# Mutating a nanobody against a Sphingopyxis WYL domain-containing protein

The target is a WYL domain-containing protein from Sphingopyxis, possibly a single domain of it. Its binding site combines a helical stretch near the N-terminus, a proline-containing loop and the C-terminal tail.

Target sequence: MNIIELAVEALDRAIPLCILYEGKPKTIEVHAVGLSVKDNAPVIRGFQIDGEASRPLPCWALLRVDKIEEAGFGTPTSDAPRPGYVQGDKQMSKIIREIVL

Starting nanobody: QVQLVESGGGSVQAGGSLRLSCAASGNVSSLRVMGWFRQGPGKEREGVASILISSGSTYYTDSVKGRFTISQDNAKNTIYLQMNSLKPEDTAMYFCAGLAVEPDSSGIPRRKTYWGRGTQVTVSS

Folding the sequences together gives this model.
Amino acid sequence: MNIIELAVEALDRAIPLCILYEGKPKTIEVHAVGLSVKDNAPVIRGFQIDGEASRPLPCWALLRVDKIEEAGFGTPTSDAPRPGYVQGDKQMSKIIREIVL
Amino acid sequence: QVQLVESGGGSVQAGGSLRLSCAASGNVSSLRVMGWFRQGPGKEREGVASILISSGSTYYTDSVKGRFTISQDNAKNTIYLQMNSLKPEDTAMYFCAGLAVEPDSSGIPRRKTYWGRGTQVTVSS
Repeated sequence: MNIIELAVEALDRAIPLCILYEGKPKTIEVHAVGLSVKDNAPVIRGFQIDGEASRPLPCWALLRVDKIEEAGFGTPTSDAPRPGYVQGDKQMSKIIREIVL
Repeated sequence: QVQLVESGGGSVQAGGSLRLSCAASGNVSSLRVMGWFRQGPGKEREGVASILISSGSTYYTDSVKGRFTISQDNAKNTIYLQMNSLKPEDTAMYFCAGLAVEPDSSGIPRRKTYWGRGTQVTVSS
């Protein structure tokens, strides 16, 4: 599976996604997968529950797929959708998959 | 398996109010989100309001904000939609929906959406 396919499966299966992002390990709960409004590159809307972050955990992040070096499934179960989730993410020009409210 | 049963639909004049109920039964512990969708004549089904079961966080489509209130009674596994200041454009079949996370036949979790049969709301001018 490529990273987009893993993220969609993690969303559908309610499984956290464990990633190496810019060299930093992150555990995220995937809420949406799509393309960035900035350049149409693939992005993931995740709620980070563990790992390294520049902000206190847990936190929301919009993660670029091209910055993910490794990805795999974490330990079930993802508790998405989390409070603060916005369906129809305005930072995505196209939504490939999202949690429907 | 989850079952969803709506009630409280009916006919009302513009400016009136109705309260819809949706009772969940079966494997209700698997539910993460419950909410309301509606489908008007000649229109596609649209989301109206939803509530995250664990936190009570609520979400509304723009056209109903300030007029509709979603709420839950977790002891009864029931959500409500209080619809005030009703307009003719609110006329629709209203469906209860529940988003569950359940193991599949291999024991792996998956998301599944359950739907009620719907209840008709008709708002006359």

Numbering runs sequentially along each chain, without an antibody scheme. All structures and binding changes here are computed, and none is confirmed by measurement. Every mutation is in the binder, and each mutant is compared with the working design, the best so far.

## Tyr59 to Val, Asp104 to Asn

What this pair is predicted to do, basically, is reduce binding sharply. In CDR2, Tyr59 hydrogen-bonds to the target's Gly84 backbone and lies against its Leu101, while CDR3's Asp104 forms a salt bridge with target Arg13. The mutant cannot be placed reliably, plausibly because valine lacks the reach and asparagine the charge.

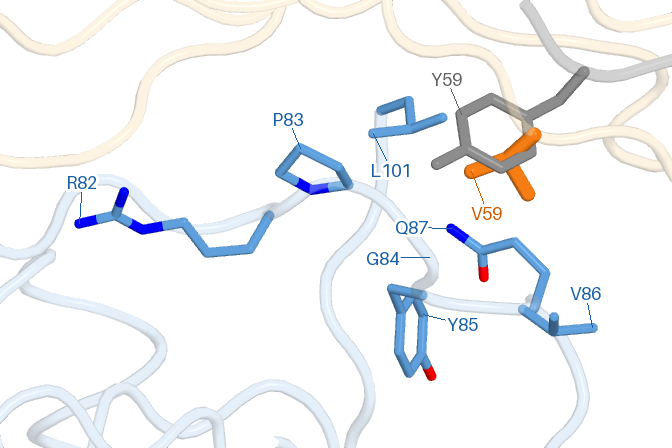
Tyr59 to Val near target Gly84, Tyr85 and Leu101, with the old side chain gray, the new one orange and target residues blue. Each close-up shows one of several predicted models, with close polar atoms joined by dashes; the text goes by what most predictions agree on, which may be fewer bonds.

## Ser50 to Phe, Ile108 to Phe

There is reason to expect that these phenylalanines make binding much weaker. Ser50 in CDR2 meets target Leu101, and Ile108 in CDR3 rests against target Arg13. Either rigid ring might crowd its site, though no dependable complex emerges to show it.

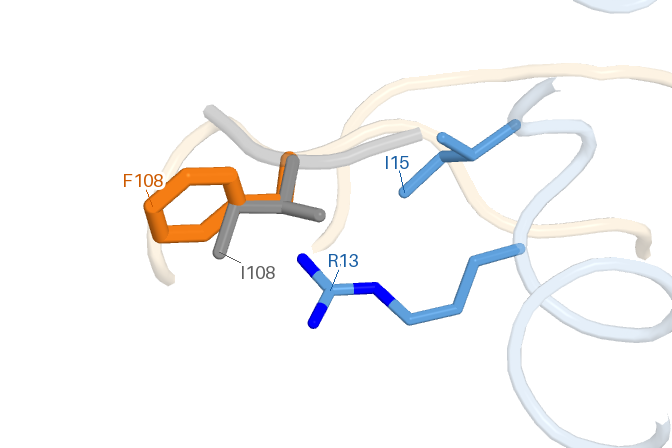
Ile108 to Phe beside target Arg13 and Ile15.

## Ile108 to Met, Pro109 to Glu

This form of the binder is predicted to grip less tightly. Met108 keeps the contact with target Arg13. Glu109 gives up proline's contact with target Pro76 and only grazes Arg13, so its charge apparently buys little.

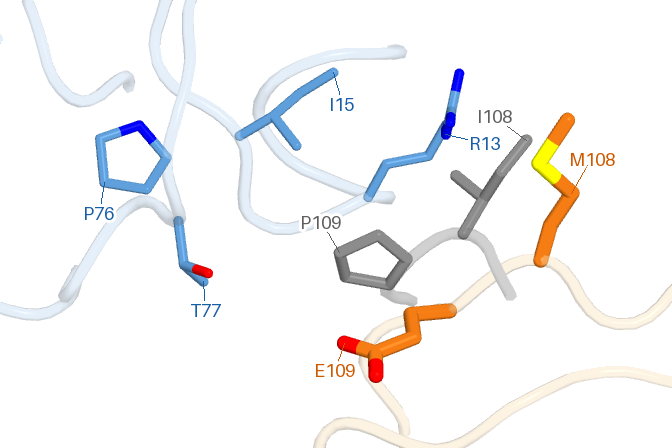
Pro109 to Glu and Ile108 to Met near target Arg13 and Pro76.

## Ile108 to Leu, Pro109 to Val

Bottom line on these two: much poorer predicted binding. Both preserve the nonpolar character that faces target Arg13 and Pro76, yet the modelled arrangement becomes uncertain. Shape may matter here beyond hydrophobicity.

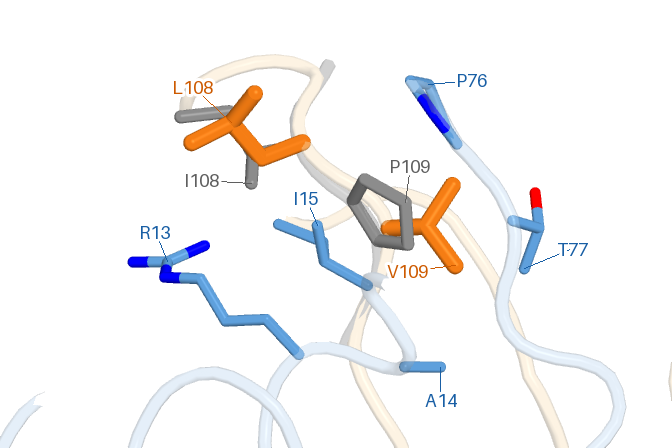
Pro109 to Val and Ile108 to Leu near target Arg13 and Pro76.

## Arg32 to His, Ser57 to Leu, Ile108 to Tyr

With these three in place, predicted binding falls steeply, and no trustworthy complex forms. CDR1's Arg32 bonds to the target's Ser78 backbone and pairs with its Asp79, a job for which shorter, mostly neutral histidine seems ill suited. The mutations at Ser57, which brushes target Pro83, and at Ile108 may contribute too.

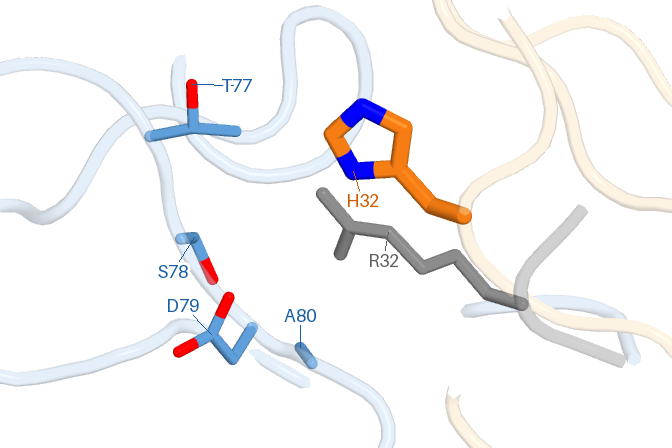
Arg32 to His beside target Ser78 and Asp79.

## Arg32 to Tyr, Arg111 to Lys

What replacing both arginines does, basically, is cut predicted binding heavily and leave the binder's position unresolved. CDR3's Arg111 hydrogen-bonds to the backbones of target Leu11, Asp12 and Ala80 and contacts target Ala14 and Ile99. Lysine keeps the charge but lacks the forked head that can bridge backbone groups, while Tyr32 cannot form the salt bridge.

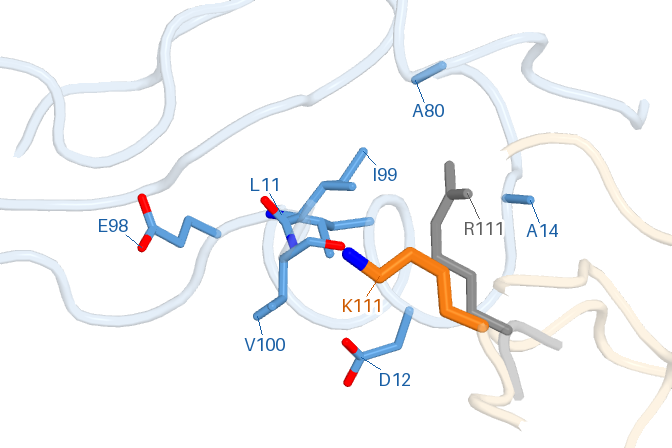
Arg111 to Lys, overlaid on the earlier design's pose, near target Leu11, Asp12 and Ala80.

## Arg32 to Gln, Ser50 to Met, Pro109 to Leu

There is reason to expect far weaker binding from this trio. Glutamine removes the charge facing target Asp79, methionine adds bulk near target Leu101, and leucine replaces the ring against target Pro76. Without a credible model, their effects cannot be separated.

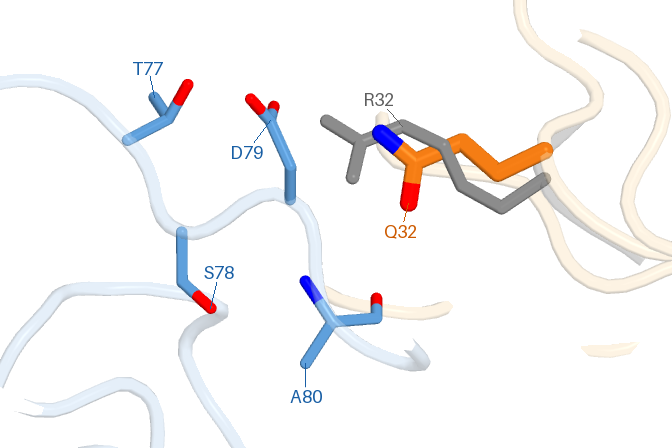
Arg32 to Gln beside target Ser78 and Asp79.

## Pro109 to Arg, Thr113 to Lys

This form is predicted to grip the target more tightly and becomes the working design. Arg109 lies against target Thr77 in place of Pro76, and CDR3's Lys113 just reaches target Val100, where threonine had no lasting contact. The binder's unchanged Arg110 gains a salt bridge with target Glu9, so the benefit may be partly indirect.

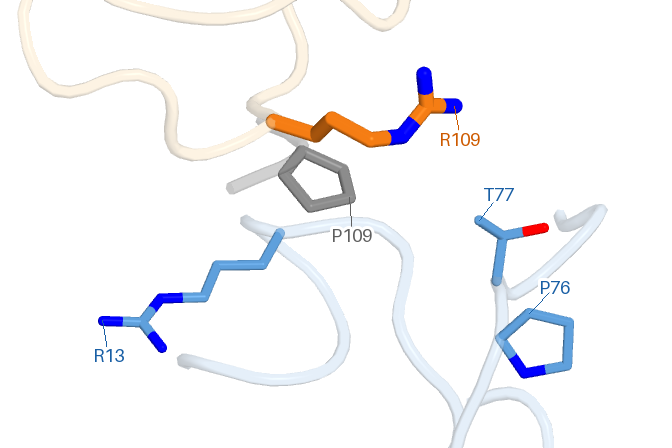
Pro109 to Arg near target Pro76 and Thr77.

## Leu52 to Tyr, Tyr59 to Trp, Arg111 to Leu

Bottom line on this mutant: far poorer predicted binding. Tyr52 in CDR2 keeps leucine's contacts with target Pro81, Arg82 and Pro83 and adds a bond to the Arg82 backbone. However, Trp59 loses target Leu101, and Leu111 retains its main-chain bond to target Asp12 but drops those to Leu11 and Ala80. These losses probably outweigh the gains here and elsewhere.

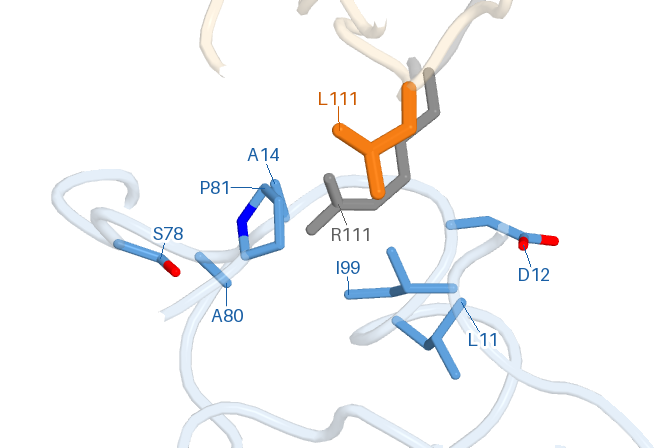
Arg111 to Leu near target Leu11, Asp12 and Ala80.

## Tyr59 to His, Lys113 to Met

With His59 and Met113 in place, predicted binding drops sharply and the complex is poorly defined. Histidine offers a smaller, more polar ring to target Leu101, and methionine removes the charge near target Val100. Either could weaken the hold on the tail.

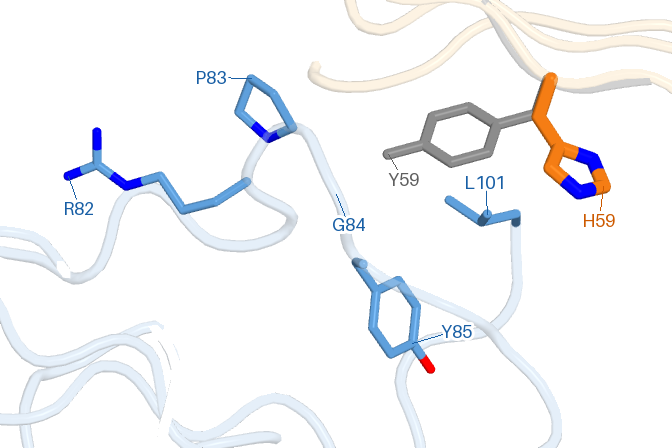
Tyr59 to His, overlaid on the earlier design's pose, near target Tyr85 and Leu101.

## Leu52 to Thr, Arg109 to Leu

What these mutations are expected to do, basically, is reduce binding greatly. Threonine may be too short to cover target Pro81 through Pro83, and Leu109 replaces the arginine against target Thr77. No reliable placement is available to check either effect.

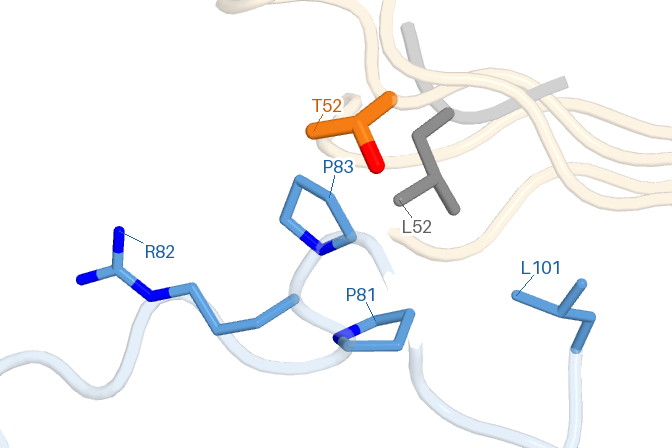
Leu52 to Thr beside target Pro81, Arg82 and Pro83.

## Met34 to Leu, Ser50 to Met, Ser57 to Tyr

There is reason to expect that this combination makes binding stronger, and it becomes the working design. Tyr57 extends serine's contact with target Pro83 to Gly84, plausibly because a flat ring suits that loop. Met50 only skims target Leu101, and position 34 in CDR1 still has no steady contact. The binder's Tyr59 gains target Tyr85 and its Lys113 bonds to the target's Leu101 backbone, although the Arg110 salt bridge disappears.

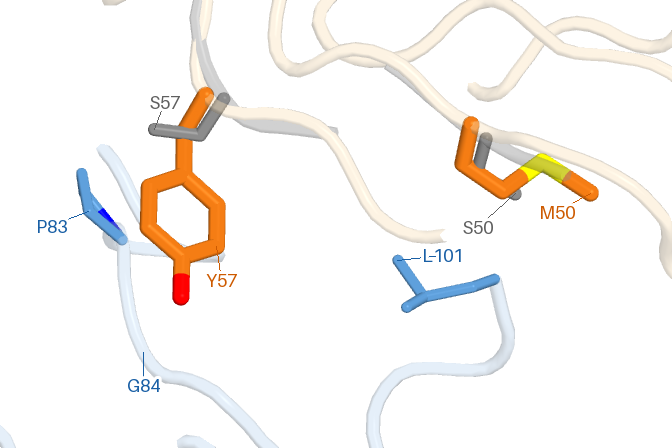
Ser57 to Tyr and Ser50 to Met near target Pro83, Gly84 and Leu101.

## Tyr57 to Ser, Arg109 to Pro, Lys113 to Thr

This form is predicted to grip far less tightly, with no settled orientation. The reversions remove the side chains meeting target Pro83, Gly84, Thr77 and Leu101. Only Leu34 and Met50 still differ from the start, and they appear insufficient alone.

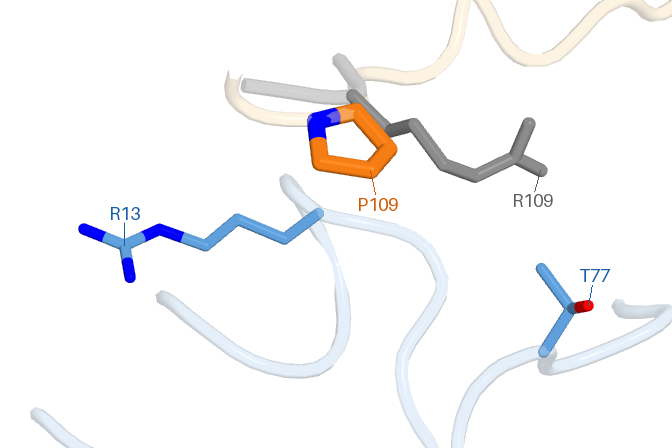
Arg109 to Pro near target Arg13 and Thr77.

## Arg32 to Lys, Leu99 to Ile, Ile108 to Asp

Bottom line on these three: much poorer predicted binding. Lys32 trades the bond to the target's Ser78 backbone for a salt bridge with its Asp79, Asp108 pairs with target Arg13, and the binder's Ile99 in CDR3 settles against target Val100. Meanwhile, binder Val33 loses target Leu101 and binder Tyr59 loses target Tyr85. Exposed salt bridges compete with water and may not repay such losses.

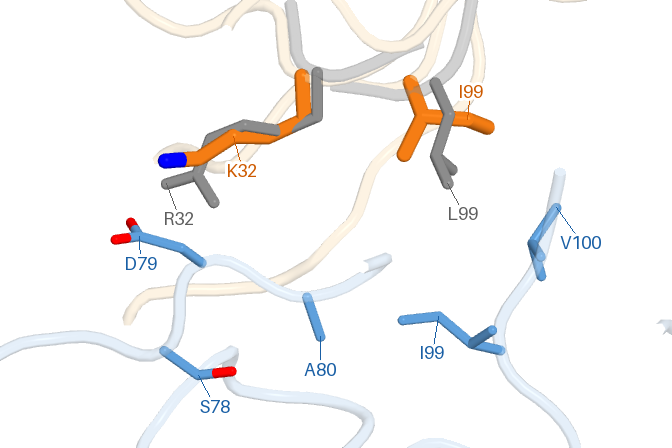
Arg32 to Lys and Leu99 to Ile near target Ser78, Asp79 and Val100.

## Leu99 to Gln, Glu102 to Asp, Arg109 to Pro

With these in place, predicted binding rises, and the mutant becomes the working design. Gln99 hydrogen-bonds to the target's Val100 backbone, which leucine's side chain cannot do. Position 102 in CDR3 remains without steady contact, and Pro109 leaves target Thr77 to brush Asp12 and Arg13, so Arg109 is dispensable here. The binder's Arg110 regains target Glu9, while its Met50 and Ser55 close against target Leu101 and Pro83, respectively.

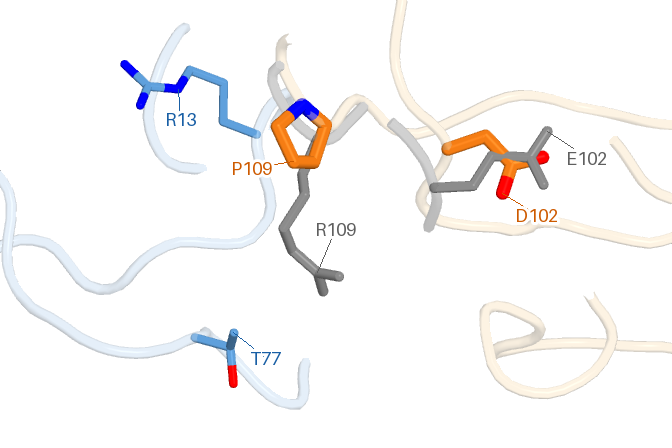
Arg109 to Pro and Glu102 to Asp, with target Arg13 and Thr77.

## Leu52 to Met, Ser55 to Pro

What this CDR2 pair does, basically, is lower predicted binding greatly. Met52 still covers target Pro81 through Pro83, and Pro55 still meets Pro83. The contacts leave the loss unexplained.

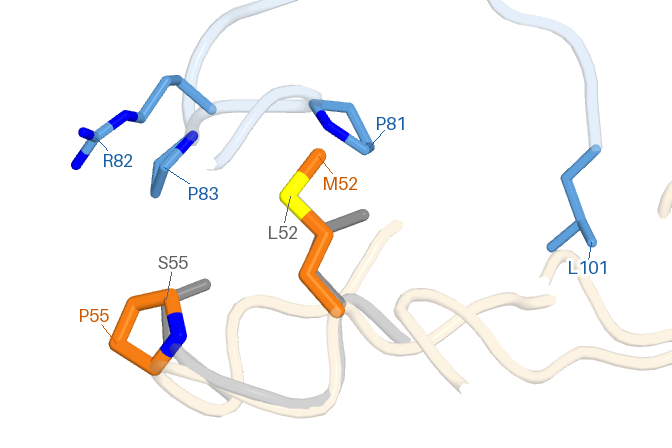
Leu52 to Met and Ser55 to Pro near target Pro81, Arg82 and Pro83.

## Arg32 to Val, Val101 to Ile, Arg110 to Trp

There is reason to expect that this set makes binding much weaker, and its geometry is uncertain. Valine cannot replace Arg32's bonds to the backbones of target Ser78 and Ala80, nor can tryptophan form a salt bridge with target Glu9. Ile101 in CDR3 also adds bulk against target Ala14.

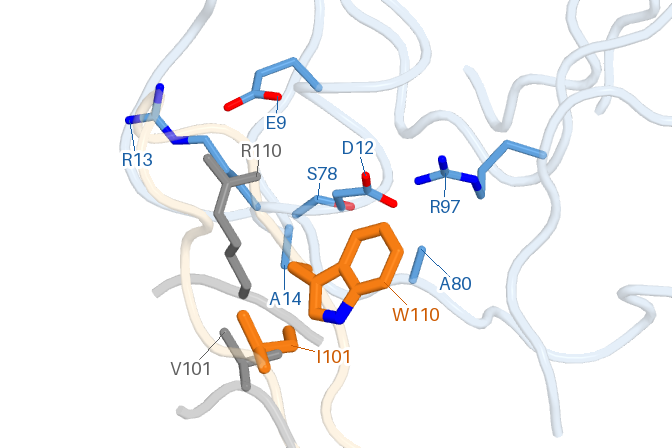
Arg110 to Trp and Val101 to Ile, overlaid on the earlier design's pose, near target Glu9, Arg13 and Ala14.

## Leu52 to Phe, Tyr57 to Ser

The Phe52, Ser57 form is predicted to grip much less tightly, although binder Lys113 gains contact with target Leu101. Phe52 retains leucine's partners, while Ser57 keeps target Pro83 but loses Gly84. Reduced loop coverage is a plausible cause, but every mutant replacing Leu52 also fares badly.

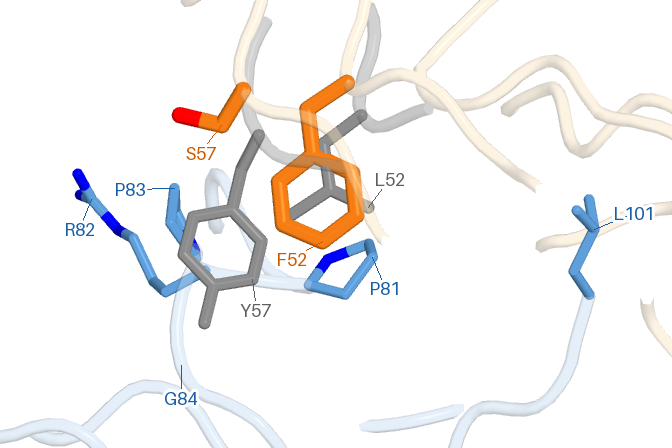
Leu52 to Phe and Tyr57 to Ser near target Pro81, Pro83 and Gly84.

## The final design and what the target favors

The best design carries Met34 to Leu, Ser50 to Met, Ser57 to Tyr, Leu99 to Gln, Glu102 to Asp and Thr113 to Lys. It is predicted to bind far better than the start, with a confidently modelled interface.

Final sequence: QVQLVESGGGSVQAGGSLRLSCAASGNVSSLRVLGWFRQGPGKEREGVAMILISSGYTYYTDSVKGRFTISQDNAKNTIYLQMNSLKPEDTAMYFCAGQAVDPDSSGIPRRKKYWGRGTQVTVSS

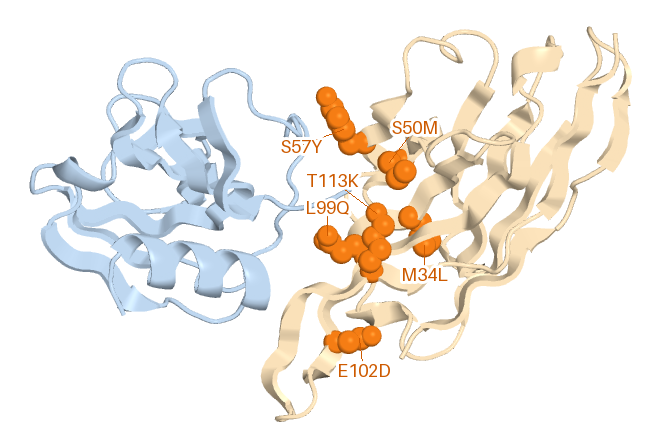
The final complex, with the target pale blue, the binder pale orange and side chains that differ from the start as orange spheres.

The predictions favor long polar side chains that reach the target's backbone: binder Arg32 to Ser78 and Ala80, Arg111 to Leu11 and Ala80, and Gln99 and Lys113 to the tail. Along the target's Pro81 to Tyr85 loop, they favor binder Leu52, Tyr57 and Tyr59, with nonpolar Val33 and Met50 against target Leu101. By the helix, they favor binder Arg110 opposite Glu9, and branched Ile108 and Val101 against Arg13 and Ala14. Binder position 109 accommodates proline or arginine, depending on its surroundings.

The predictions argue against replacing binder Arg32, Leu52, Tyr59, Ile108 or Arg111, even conservatively, and against trading backbone bonds and close packing for extra salt bridges. Since no mutation is tested alone, these preferences are inferences from combinations.